Client: Here is my target, ferredoxin from Phormidium ambiguum IAM M-71: MSTKTVLVCQSKACRKLGAAKVLAVFLAHSVPEVTVIGSTCLGQCGNGPMVLIEPEHIWYDRVNPDEVPAVIERHLKNDKPVLTMLYAKFHPKLK

And here is my starting minibinder, 68 residues long: SESVEEKIKKAIKEFMKSLEKSLEEFAKENGIDVETAETLIGEGEDLRDEHLAKVMKDYIEKVKAIKS

A model of the two together, with the target as the first chain:
Amino acid sequence: MSTKTVLVCQSKACRKLGAAKVLAVFLAHSVPEVTVIGSTCLGQCGNGPMVLIEPEHIWYDRVNPDEVPAVIERHLKNDKPVLTMLYAKFHPKLK
Amino acid sequence: SESVEEKIKKAIKEFMKSLEKSLEEFAKENGIDVETAETLIGEGEDLRDEHLAKVMKDYIEKVKAIKS
């Protein structure tokens, strides 16, 4: 069982903003003990594409497919959330 | 018996279902269809934030209990 789950929102609103490619890039770069799934609306799709890392409760908003490698390398492989990408609404102290 | 990781995965699925209900409730409260609600939800309204904050708080507490 993986220790992290990556939720990439695949709601219609997020897909219109590029979320299908965001998911595809995550799936193309497997990381041991990380599960990647497409999710239903995560309740924040007005600011999509949304990516949520669980069970850490870390939210990324407006995720561009070109930013996904940084999340994989820094957050998923090295446990260092990408602070510049954080969803400020839910992470005001972390920026 | 279920592992901690299996319990957390189950909690994540329940969380996603709760968010789906919150979206439906947001749509009803604002008199709009669910697809329109999807494009708006999360944008800066305090009442929407209160609905989602409760769902998130309940989920975060459940994960904490599983890991304790």

What does the site look like?

Consultant: The binder's first helix lies across target strand residues Thr5, Leu7, Ser39 and Glu54. Its second helix and the following loop meet the target's Lys12, Ala13 and the loop spanning Cys41 to Asn47. The third helix reaches target Glu54, His57, Trp59 and Lys89. All structures and binding effects here come from computation, not measurement.

Client: What does L52Q do to the binder?

Consultant: Leu52, in helix 3, only grazes target Gly43 and Gln44. The mutant ranks higher and becomes the working design. Gln52 grazes the same pair, while binder Met16 gains packing on target Leu7 and Ile37, and a backbone hydrogen bond to target Tyr87 disappears. The benefit may be indirect.

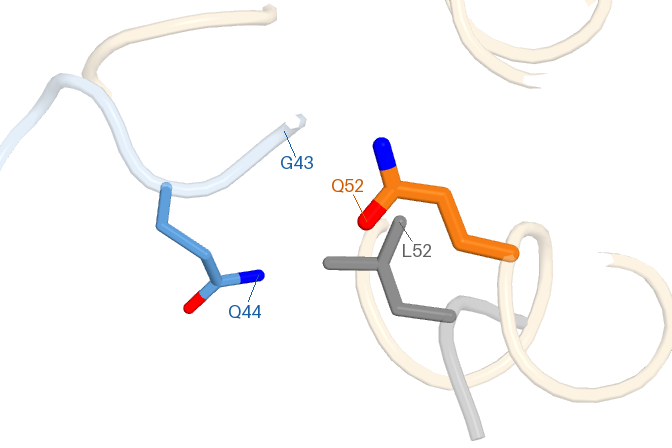
L52Q beside target Gly43 and Gln44, with the old side chain gray, the new one orange and target residues blue. Only one of the repeated predictions is pictured each time, with dashes for its possible hydrogen bonds; the text follows the consensus of the predictions, so the two can differ.

Client: What about L47K?

Consultant: Leu47, also in helix 3, makes no lasting contact with the target. Predicted binding is reduced, so leucine stays. Lysine finds no steady partner either. Binder Met16 loses target Leu7, but the contacts don't show why.

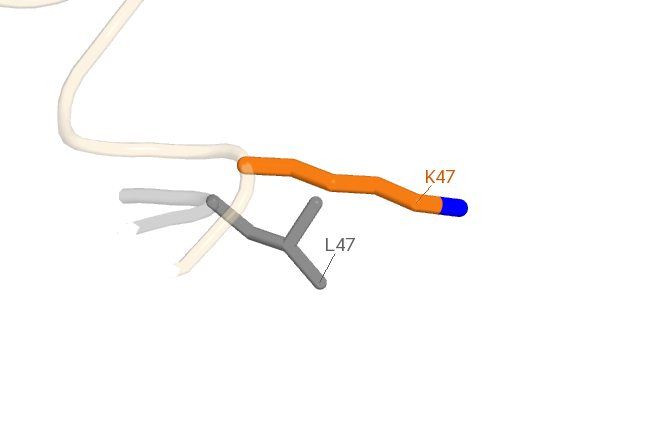
L47K, with no target residue near enough to draw.

Client: And R48K together with M56Q?

Consultant: In helix 3, Arg48 hydrogen-bonds to the backbone of target Gly43, close to the like charge of target Lys89, and Met56 rests on target Trp59. The pair is expected to reduce affinity sharply and is dropped. No reliable bound arrangement emerges. Losing arginine's hydrogen-bonding geometry or methionine's nonpolar surface could be responsible, but the two can't be separated.

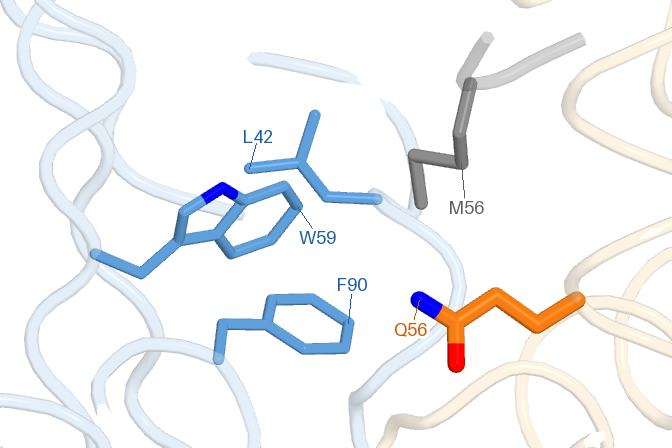
M56Q overlaid on the earlier pose, with target Leu42, Trp59 and Phe90.

Client: How does D49S fare?

Consultant: Asp49, in helix 3, has a hydrogen bond to target Gln44 and a salt bridge to target Lys89. The mutation is predicted to weaken binding. Serine keeps neither and merely brushes Lys89, so the carboxylate probably matters.

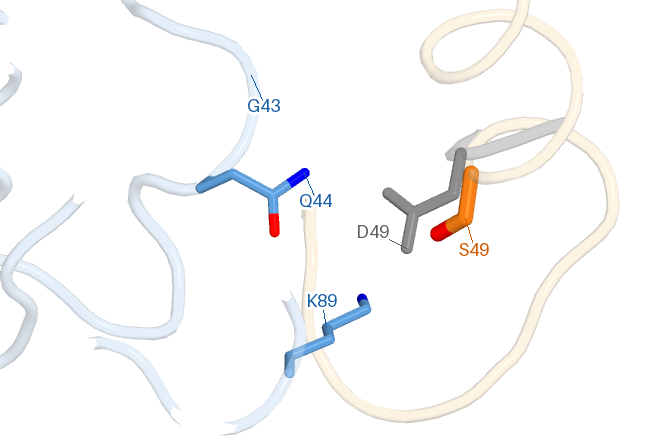
D49S with target Gly43, Gln44 and Lys89.

Client: What happens with E38S?

Consultant: Glu38, in helix 2, lies against target Cys41 and forms backbone hydrogen bonds with target Cys45 and Gly46. This mutant ranks far lower. Serine hardly reaches any of the three, which suggests that the longer side chain helps hold the two backbones together.

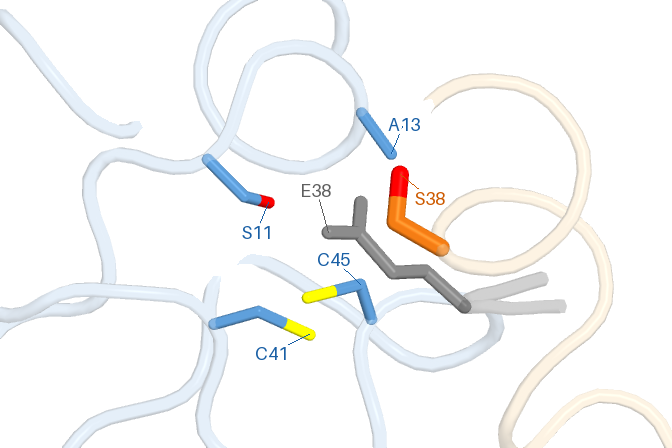
E38S with target Ser11, Ala13, Cys41 and Cys45.

Client: And next door, T39N?

Consultant: Thr39 lightly touches target Ala13 and Gly46. Predicted binding is essentially unchanged, and threonine stays. Asparagine makes the same faint contacts, so either small polar residue seems to fit.

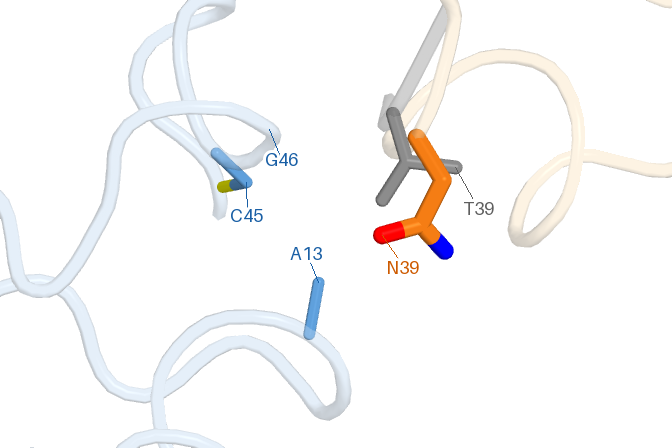
T39N with target Ala13, Cys45 and Gly46.

Client: What does E20Q do?

Consultant: Glu20, in helix 1, just reaches target Thr40. The change is expected to hurt. Glutamine skims target Thr40 and Cys41, which explains little. The lost negative charge may matter, although no salt bridge to the target is involved.

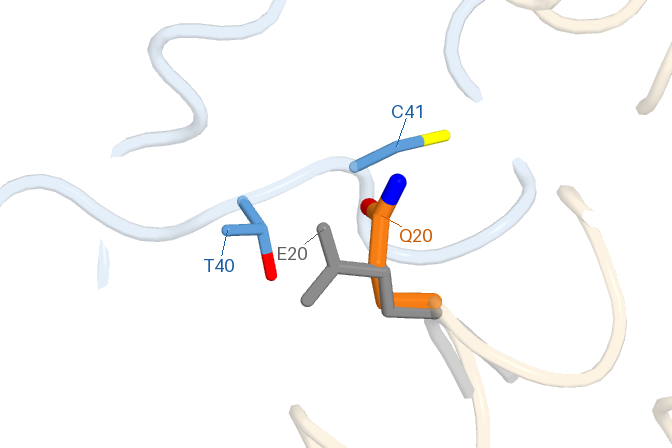
E20Q beside target Thr40 and Cys41.

Client: How about M56L with Y59T?

Consultant: Binder Met56 sits on target Trp59, while binder Tyr59 hydrogen-bonds to target Glu54 and lies against both Glu54 and His57. Predicted binding is greatly reduced, with no dependable model of the complex. Threonine is probably too short to replace tyrosine's ring and hydroxyl, though the branched leucine could contribute too.

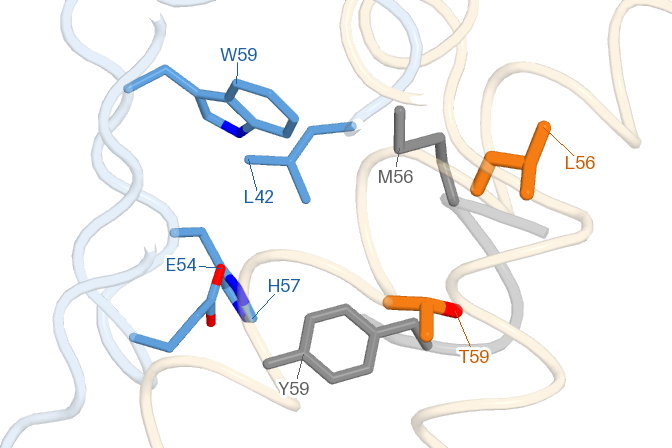
Y59T and M56L overlaid on the earlier pose, with target Leu42, Glu54, His57 and Trp59.

Client: What comes of I60S?

Consultant: Ile60, in helix 3, presses against target His57. Serine is predicted to weaken binding substantially. It still meets His57, but packing shifts elsewhere: the binder gains contacts with target Trp59 and Gly43 and loses others with Leu7, Ile37 and Cys41. Isoleucine's bulk may help seat the whole binder.

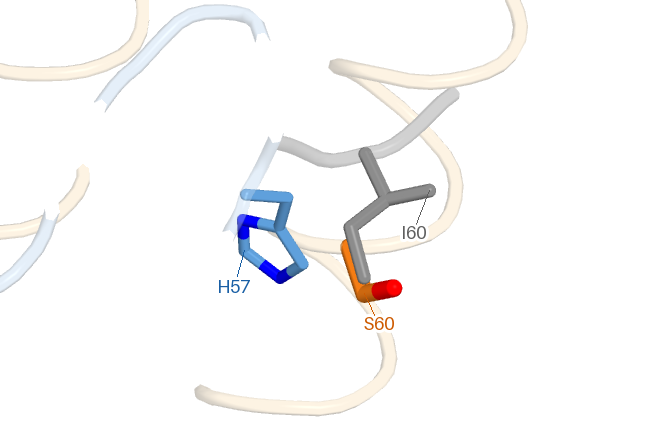
I60S beside target His57.

Client: And L23M?

Consultant: Leu23, in helix 1, leans on target Cys41. The mutation is expected to enhance affinity and joins Gln52 in the working design. Met23 lies against target Gly43 instead, and binder Ile41 gains packing on target Gly46, though binder Met16 loses target Ile37. A flexible, unbranched side chain may fit better against the backbone that glycine leaves exposed.

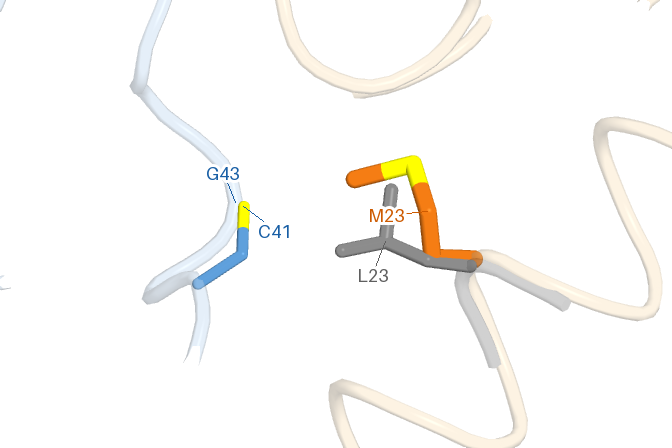
L23M with target Cys41 and Gly43.

Client: What does R48Y do?

Consultant: Arg48 donates its hydrogen bond to the backbone of target Gly43, near the positive target Lys89. The mutant ranks far lower. Tyrosine packs against Gly43 without that bond, and binder Met23 loses its contact there, although the binder's loop gains some. The hydrogen bond seems to be worth more than relief from charge repulsion.

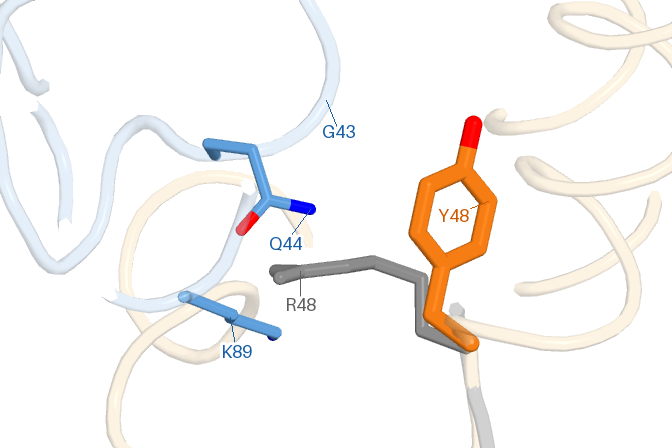
R48Y with target Gly43, Gln44 and Lys89.

Client: What about Y59A plus K67S?

Consultant: Tyr59 engages target Glu54 and His57, while Lys67, at the end of helix 3, only brushes target Pro55. Together the mutations are expected to hurt badly, and the binder has no convincing placement. Removing the tyrosine ring is the likelier cause, but no mutant isolates it.

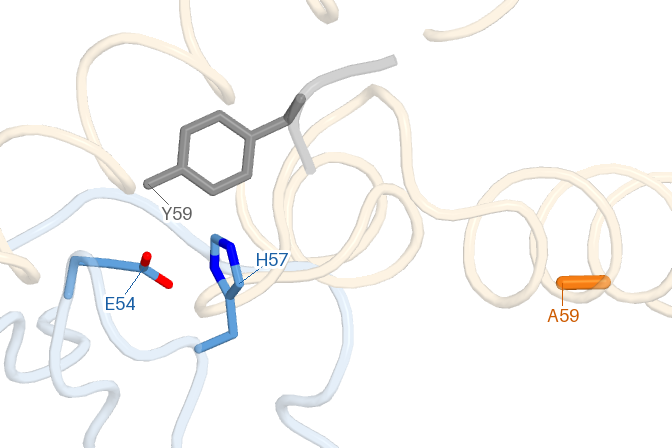
Y59A overlaid on the earlier pose, with target Glu54 and His57.

Client: How does I60Q compare with the working design?

Consultant: Ile60 rests on target His57, and with glutamine there, predicted binding is reduced. The His57 contact persists, while binder Glu35 loses its salt bridge to target Lys16. A polar amide may be a poorer partner for the ring than a hydrocarbon.

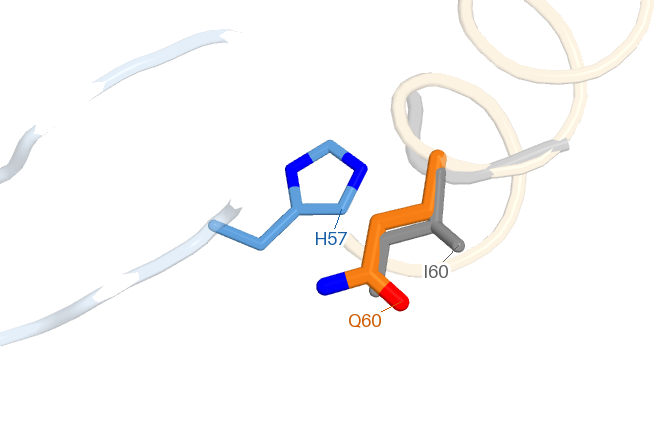
I60Q beside target His57.

Client: And M16N?

Consultant: Met16 reaches from helix 1 to target Leu7 and Ser39. The mutation is expected to reduce affinity greatly. Asparagine only skims target Ser39 through Leu42, and binder Lys9, Ile12 and Val63 each lose a contact, though Ile12 gains another. A short polar residue probably cannot cover this partly hydrophobic surface.

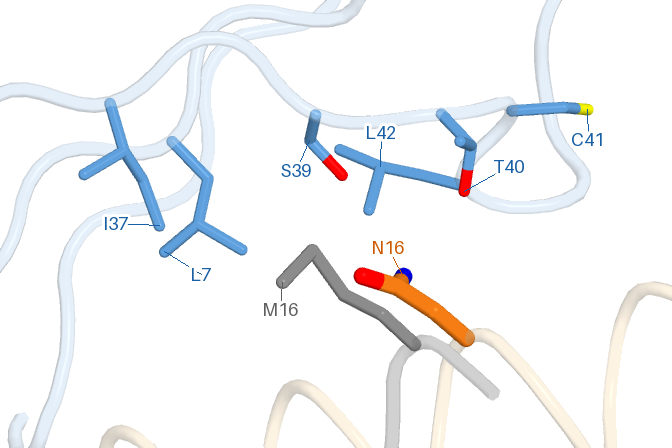
M16N with target Leu7, Ile37 and Ser39 through Leu42.

Client: What happens with E5N?

Consultant: Glu5, early in helix 1, lies against target Thr3. The mutant ranks about level, so glutamate stays. Asparagine keeps the packing and adds a hydrogen bond to Thr3, which may simply replace one to water.

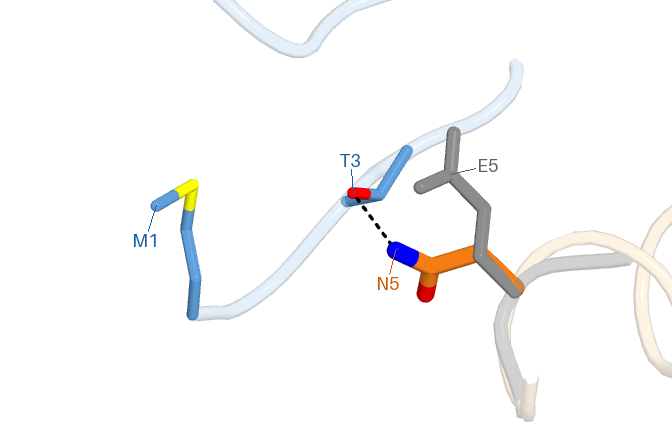
E5N with target Met1 and Thr3.

Client: What about I60L?

Consultant: Ile60's partner is again target His57. Leucine ranks lower. It also meets His57, and new contacts form with target Thr35 and Pro55, but binder Met16 leaves target Leu7. Since serine, glutamine and leucine all keep the histidine contact yet fall short, isoleucine's particular shape probably counts.

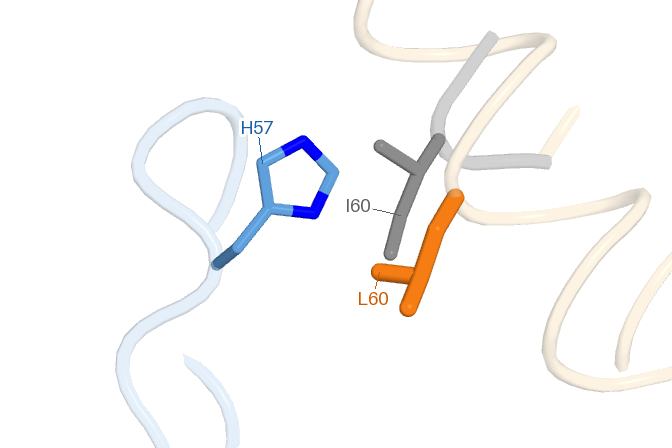
I60L beside target His57.

Client: And L47K combined with Q52L?

Consultant: Leu47 has no steady target partner, and Gln52 grazes target Gly43 and Gln44. Predicted binding is improved, and both mutations enter the working design. Lys47 still has no partner, but the restored Leu52 now packs against Gly43. Binder Thr39 settles on target Gly46, while binder Glu45 loses a hydrogen bond to target Asn47. Earlier comparisons went against both Lys47 and Leu52, so they may depend on each other or on Met23. Neither can take the credit alone.

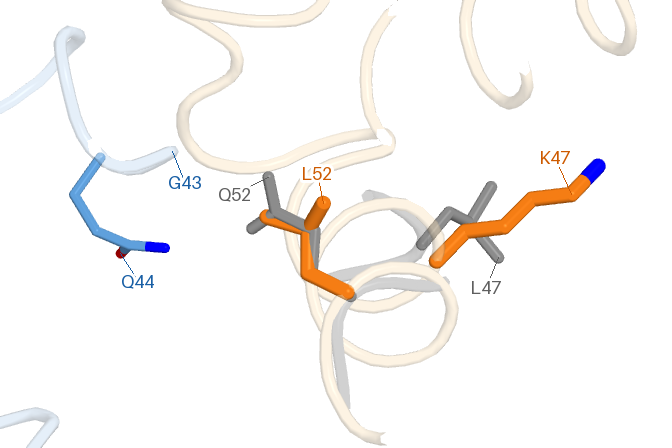
Q52L and L47K, with target Gly43 and Gln44.

Client: What does E45W do?

Consultant: Glu45, in helix 3, forms a salt bridge with target Lys89. Tryptophan is predicted to weaken binding. It lies against Lys89, and binder Asp46 picks up a salt bridge there, but binder Leu52 loses target Gly43 and the bridge to target Lys16 breaks. The bulky ring may shift the binder's seating.

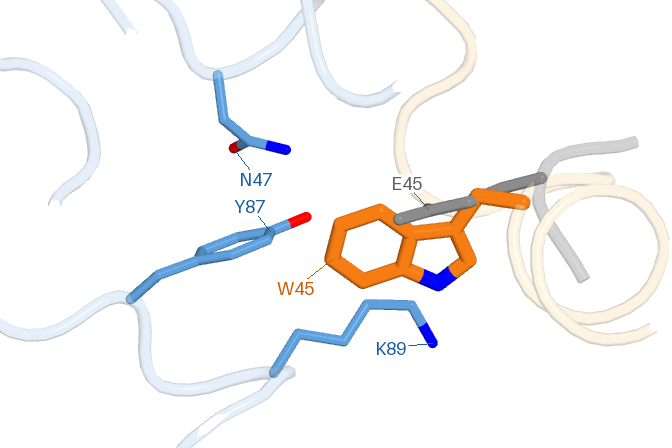
E45W with target Asn47, Tyr87 and Lys89.

Client: How about I41L?

Consultant: Ile41, in the loop after helix 2, sits on target Gly46. This mutant ranks far lower. Leu41 makes a backbone hydrogen bond to Gly46 instead, but binder Met23 loses target Gly43, and binder Glu38 and Thr39 lose contacts with target Cys45. Moving the side chain's branch point probably reshapes the binder's loop.

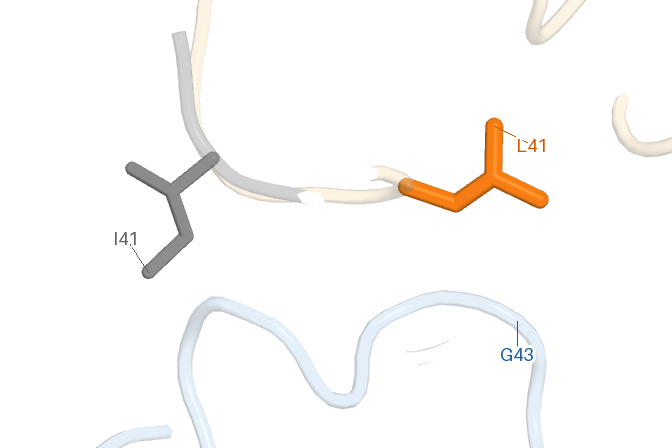
I41L beside target Gly43, with the old binder overlaid on the new pose.

Client: Which design comes out best overall?

Consultant: The one carrying L23M and L47K, with position 52 back at leucine. It ranks far higher than the start, and its interface is predicted with confidence. Its sequence is: SESVEEKIKKAIKEFMKSLEKSMEEFAKENGIDVETAETLIGEGEDKRDEHLAKVMKDYIEKVKAIKS

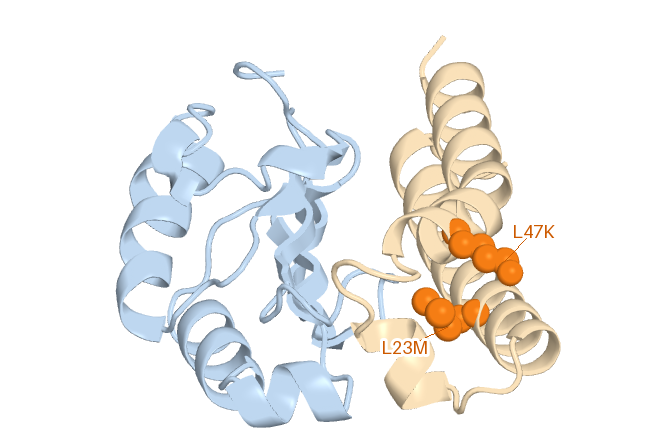
The final complex, with the target pale blue, the binder pale orange and side chains that differ from the start as orange spheres.

Client: So what does this target want from a binder?

Consultant: The predictions favor a close fit around the target loop from Cys41 to Gly46. On the binder, that means flexible Met23, long Glu38, beta-branched Ile41 and Arg48 as a hydrogen-bond donor, with Leu52 packing alongside in the final design. They also favor acidic residues at binder positions 45 and 49, facing target Lys89.

Along the target's strands, they favor long, nonpolar Met16 against target Leu7, and Ile60 against target His57. Binder Met56 and Tyr59 look worth keeping for their contacts with target Trp59, Glu54 and His57, although that evidence comes only from double mutants.

They argue against short polar residues at the packing positions, aromatic rings at binder positions 45 and 48, and neutralizing binder Glu20 or Asp49. Even leucine in place of Ile41 or Ile60 is expected to hurt. Binder positions 5 and 39 appear more forgiving, each accepting asparagine with little predicted change.